# Editing a minibinder against a Rickettsiales hydrolase

The binder covers a patch of a Rickettsiales hydrolase where a strand and nearby loops lie beside a helix, presenting aromatic and aliphatic side chains among several charged ones. All structures and binding outcomes here are computed predictions, not measurements.

Target sequence: MTKNEILSYPEVKSLDSQCKKLVVLLHGLGSDGNDLIGLAPLMSREFPDCHFIAPHGVEKFDSAPYGRQWFSLNNRNPDYVRELVAKNTGLVTDIIQKKQAELNLTNKDTILIGFSQGTMMGLYLNFIQKEPFDSMVGFSGRLIAPQECINKTTPVCVIHGELDDVVDVSSMDETVEYLEKYDIPYSKYKIPNLTHSIDDRGIQFAIKFIKIGYYID

Starting binder, 64 residues: MEKMTFEEIKKAVKDLQENYTPELRGEVDERVDEFKEIIKTQDFTREEKAILLYAILGLEMKME

This is the structural model for those sequences.
Amino acid sequence: MTKNEILSYPEVKSLDSQCKKLVVLLHGLGSDGNDLIGLAPLMSREFPDCHFIAPHGVEKFDSAPYGRQWFSLNNRNPDYVRELVAKNTGLVTDIIQKKQAELNLTNKDTILIGFSQGTMMGLYLNFIQKEPFDSMVGFSGRLIAPQECINKTTPVCVIHGELDDVVDVSSMDETVEYLEKYDIPYSKYKIPNLTHSIDDRGIQFAIKFIKIGYYID
Amino acid sequence: MEKMTFEEIKKAVKDLQENYTPELRGEVDERVDEFKEIIKTQDFTREEKAILLYAILGLEMKME
């Protein structure tokens, strides 16, 4: 698949005339950017200086003729999965950096928000950065840890449904343990009575989390 | 005005979160407000403020 085939993705321009931040929305396995861009209208009034993009996964979904993925999960061996994630990091970085250049923004102005496999990709991408992102919000995911944690500065928000039957909620504990090991600022929210999805409670928590970054700055 | 170190606030927030019950809501609300004022007025680094404020958010959510 060529880079040109995946560059056309949905986006929502900032409400303010001066765009100050970029929000990158990373969809789950078998979905695409057209699904996750739906978060933008739910958040844009709270963040009028943010431009939202929802790139499509860099690969075709393995299990259907439609949908996208960030990496294959056909072989779930942890070391193999880490290799696949690492392999695709450059393609994801290129998409983000191209939009950053168009908006005259950098990593310090960029917020990552992932769902499911998008969270796995986003966490990995975040921890390998020499230049920290503004923040990372992970919905319903798990940690695929890089061999070395380079970025220990970017605050991480971990949000997960208690009844998730696709990615078990115990995955939060593994991610939190990693964050505490490296003294990474973080917030977590285990949402009762929620399965593998994003609801308004999670969205409102993510908004509060992101707003702390504005307060500190 | 109460002064606290970074480690004291960090431990206090963790302890409140671990021991929280609804009967403590009012007491914990007051303590959270005190922590935020201390963080605002004392000379903490940016990294220290981040760790404390994000931890407080987690405690606040348990109270809701």

The binder docks through its third helix, whose side chains reach the target's strand (Y186 to Y189), loop prolines (P155 and P185) and helical face (F205 to I216). Each round edits the best design so far and is compared with it.

1. Problem: Does Y to F at position 54 weaken the interaction with the target? Solution: Yes, the predicted interaction weakens, so Y54 stays. Both rings lie against the target's P155, P185, Y186, F209 and I212, and the backbone hydrogen bond to S187 survives. The binder's L53 loses contact with target I216, but the contacts do not show why removing the hydroxyl matters.

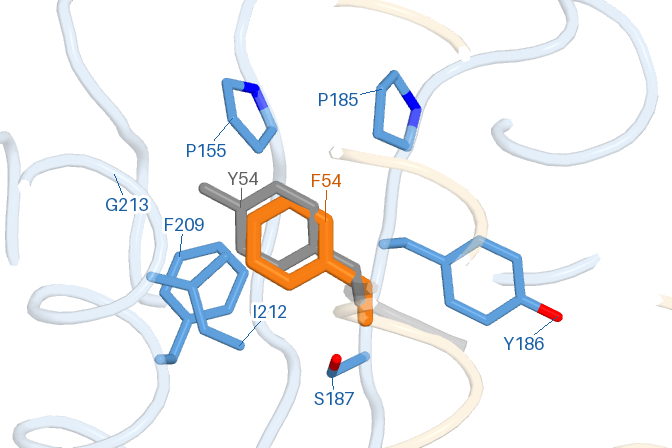
Y to F at position 54, with the old side chain gray, the new one orange, and target residues including P185, Y186 and F209 blue. Each close-up shows one of several predicted models, with close polar atoms joined by dashes; some don't hold up in repeat predictions, and the text doesn't count them.

2. Problem: With M to I at position 61, does the binder hold on as well as before? Solution: Yes, it is predicted to hold even better, and I61 is carried forward. Either side chain rests on the target's Y189 and F205. Isoleucine is less flexible than methionine, so it may give up less freedom in settling against these rings.

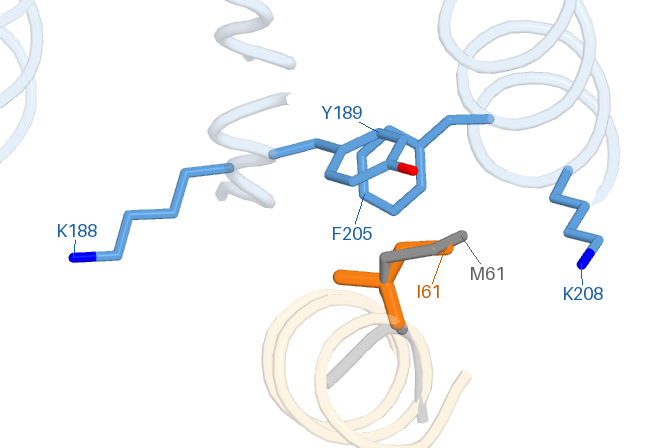
M to I at position 61, beside target Y189 and F205.

3. Problem: Is it true that L to E at position 57, with I to L at position 61, would leave binding unaffected? Solution: No, predicted binding drops sharply, and both edits are discarded. The binder's L57 had nestled among target F205, K208, F209 and I212, with I61 against target Y189 and F205. The variant cannot be placed reliably on the target. A charge in that largely nonpolar patch is a likely cause, though neither edit is tested alone.

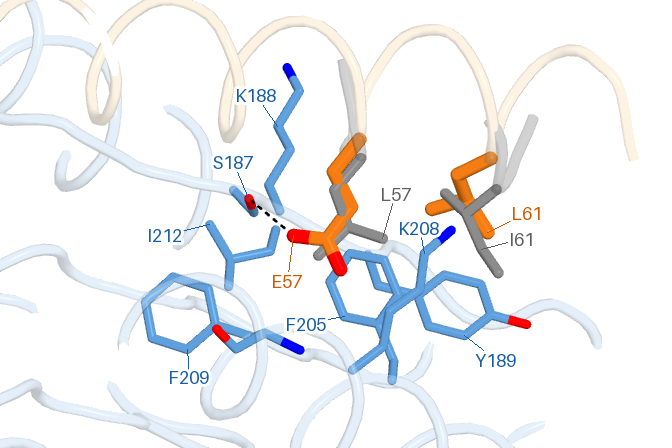
L to E at position 57 and I to L at position 61, with target Y189, F205, F209 and I212.

4. Problem: True or false: Q to E at position 17 strengthens binding. Solution: True, computed binding improves, and E17 is kept. This first-helix position only grazes target K188 before and after. Elsewhere, the binder's K14 gains a salt bridge to target E180, while its L53 leaves target I212. A negative charge near K188 may add attraction, though the benefit could be indirect.

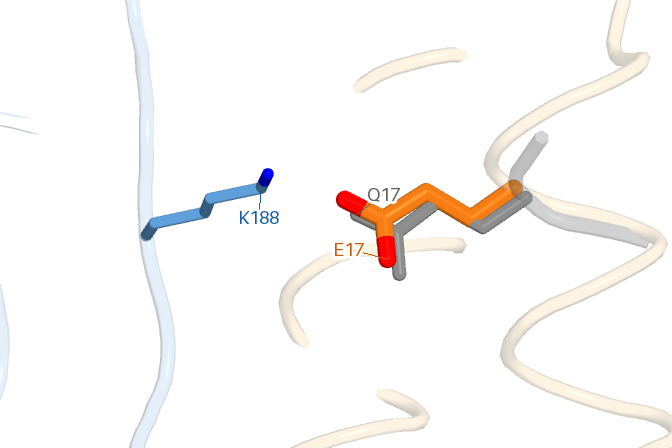
Q to E at position 17, near target K188.

5. Problem: If we introduce G to A at position 58, should we expect the binder to improve? Solution: No, expect a decline, so G58 stays. Glycine lightly brushes target K188 and F205, whereas alanine makes a backbone hydrogen bond to S187. The binder's L53 regains target I212, but its Y54 loses a hydrogen bond it has by now formed to the backbone of target G213. The added methyl may shift how the helix sits.

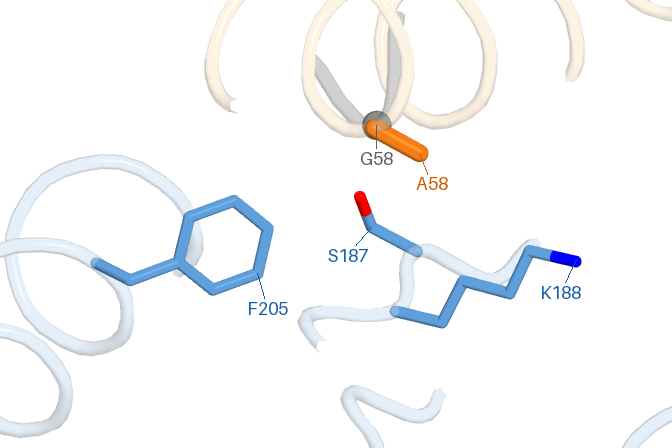
G to A at position 58, with target S187, K188 and F205.

6. Problem: Do E to H at position 47 and G to T at position 58 make the binder bind better? Solution: Yes, predicted binding goes up, and both are carried forward. Where E47 had no lasting partner, H47 lies against target P185 and hydrogen-bonds to the backbone of D183. T58 leans on target K188 and hydrogen-bonds to its backbone. Both put polar groups beside target backbone, which plausibly helps, but the credit cannot be divided.

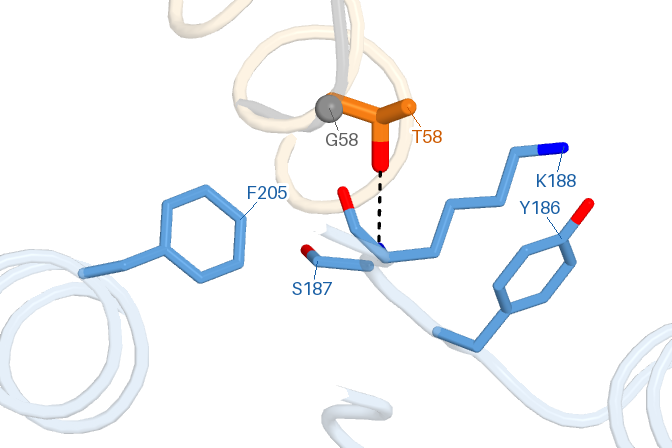
G to T at position 58, beside target Y186, S187 and K188.

7. Problem: Does K to Y at position 14 weaken the interaction? Solution: No, the modelled interaction is essentially unaffected, and K14 remains. The salt bridge to target E180 gives way to glancing contact with E180 and Y186, suggesting that this first-helix charge pair contributes little.

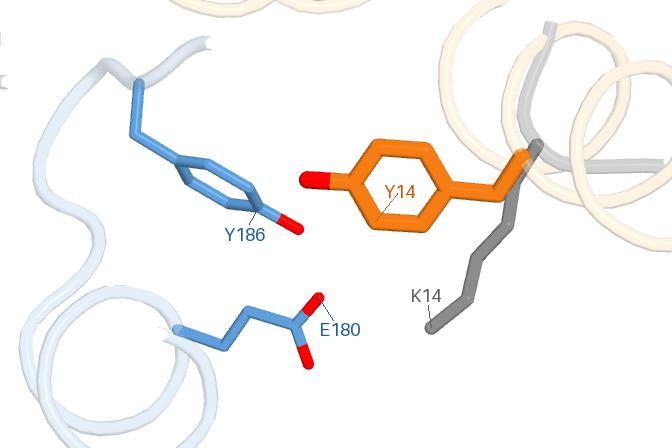
K to Y at position 14, near target E180 and Y186.

8. Problem: With I to F at position 51 and T to Y at position 58, does the binder hold on as well? Solution: No, its predicted hold is far weaker, and neither edit is kept. I51 sat against target D183 and P185, which F51 merely skims. Y58 still touches target K188 but trades the hydrogen bond there for a backbone one to S187. The binder's Y54 loses target P185 and switches its hydrogen bond from the backbone of G213 to that of F209. One or both new rings may be too bulky for the helix to sit as before.

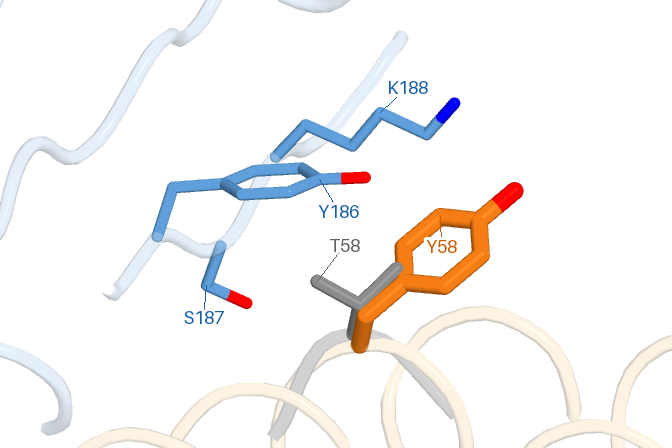
T to Y at position 58, with target Y186, S187 and K188.

9. Problem: Is it true that H to E at position 47, with L to I at position 57, would leave binding unaffected? Solution: No, predicted binding drops, so H47 and L57 stay. Glutamate gives up histidine's contacts with target D183 and P185, while I57 keeps all of leucine's neighbours. The lost hydrogen bond is a tempting explanation, but isoleucine's different branching could also fit less well.

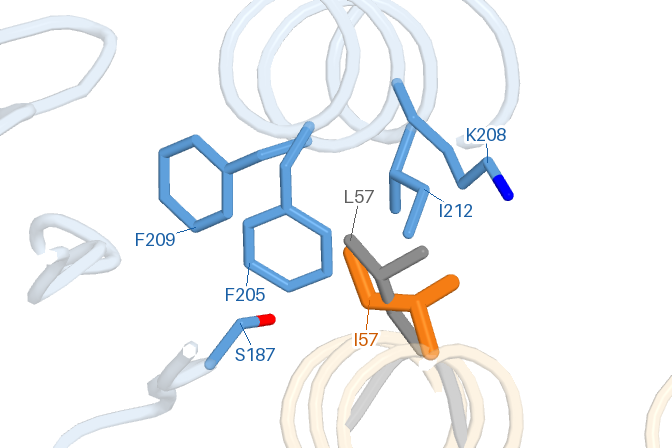
L to I at position 57, among target F205, K208, F209 and I212.

10. Problem: True or false: T to W at position 58 strengthens binding. Solution: False; computed binding gets much weaker, and T58 stays. Tryptophan hardly engages target K188 and loses threonine's hydrogen bond to its backbone. The bond from the binder's Y54 to target G213 also goes, as it did in the variants with alanine or tyrosine here. A large ring seems poorly suited to this spot beside the strand.

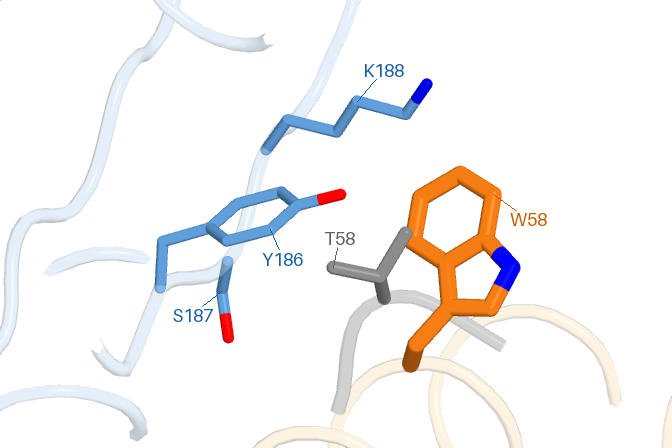
T to W at position 58, beside target S187 and K188.

11. Problem: If we introduce Y to V at position 54, should we expect improvement? Solution: No, expect a steep decline, so Y54 stays. Valine no longer reaches target P155 or bonds to G213. The binder's H47 also loses its hydrogen bond to target D183, and its L53 leaves target I216. Valine is a poor helix former and may disturb the seating of these neighbours.

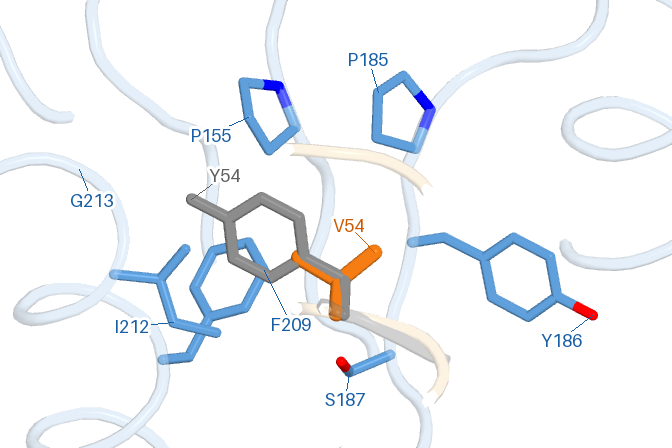
Y to V at position 54, with target P155, Y186, F209 and G213.

12. Problem: Does K to N at position 14 make the binder bind better? Solution: No, predicted binding stays about the same, and K14 remains. Asparagine finds no stable partner, but the binder's K10 takes over the salt bridge to target E180, which may compensate.

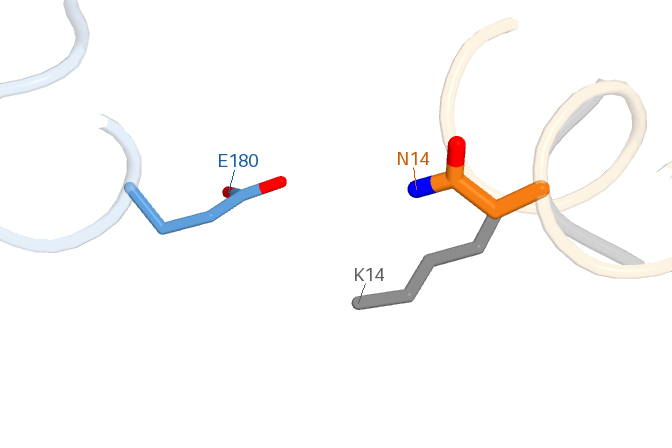
K to N at position 14, near target E180.

13. Problem: Does I to L at position 51 weaken the interaction? Solution: No, the modelled interaction is essentially unchanged, and I51 remains. Leucine loses target D183 but still covers P185, so aliphatic contact with the proline may be enough here.

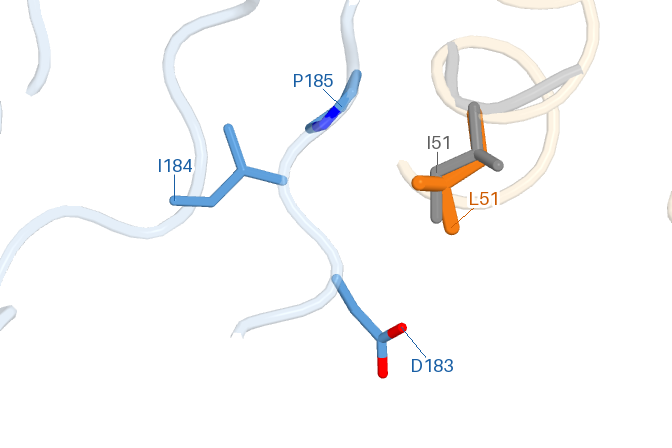
I to L at position 51, with target D183, I184 and P185.

14. Problem: With Y to S at position 54, does the binder hold on as well as before? Solution: Yes, about as well in the prediction, though with no gain Y54 stays. Serine keeps only the contact with target Y186 and the backbone hydrogen bond to S187, while the binder's K49 picks up target I216. The contacts do not explain why serine is tolerated when phenylalanine and valine are not.

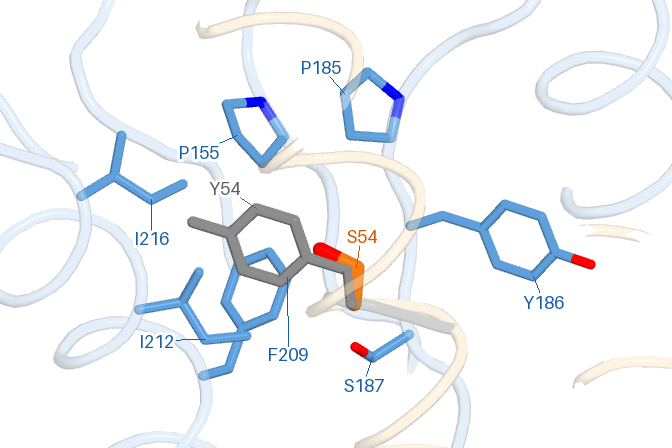
Y to S at position 54, with target Y186, S187, F209 and I216.

15. Problem: Is it true that Y to L at position 54 would leave binding unaffected? Solution: No, predicted binding drops, and the edit is discarded. Leucine touches the same nonpolar neighbours but cannot hydrogen-bond to target G213. Tyrosine and serine share a hydroxyl that the poorer variants lack, hinting that polarity matters, although serine makes no bond to G213 either.

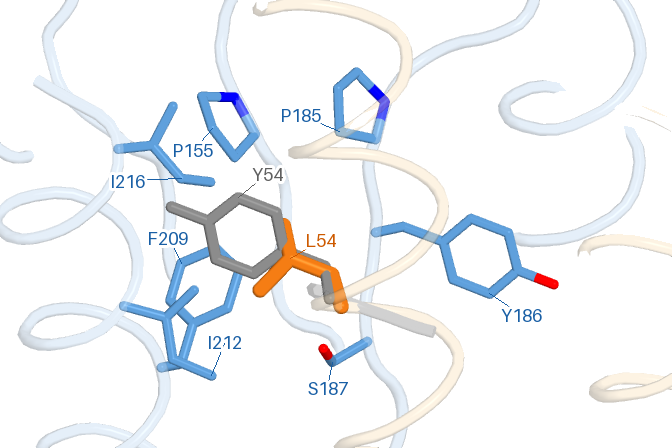
Y to L at position 54, among target P155, P185, F209 and I212.

The best design overall carries Q to E at position 17, E to H at position 47, G to T at position 58 and M to I at position 61. It is predicted to bind far better than the start, with a confidently modelled interface.

Final binder: MEKMTFEEIKKAVKDLEENYTPELRGEVDERVDEFKEIIKTQDFTRHEKAILLYAILTLEIKME

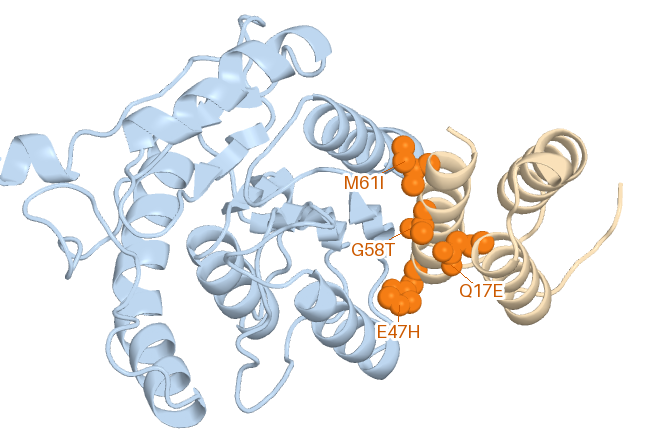
The final complex, with the target pale blue, the binder pale orange and side chains that differ from the start as orange spheres.

For this target, the predictions favor a third helix that combines nonpolar packing with hydrogen bonds to target backbone. The binder's aliphatic L57 and I61 cover the patch around target F205, and isoleucine or leucine at position 51 covers target P185. The binder's H47 and T58, favored as a pair, bond to the backbone of target D183 and K188. Position 54 prefers tyrosine, with serine tolerated. The binder's R46, A50 and L53 also make contact but are untested. On the first helix, glutamate is favored at position 17, while position 14 is permissive. The predictions argue against F, L or V at position 54 and against A or W at position 58. On the weaker evidence of paired edits, they also disfavor a negative charge at position 57, F at position 51 and Y at position 58.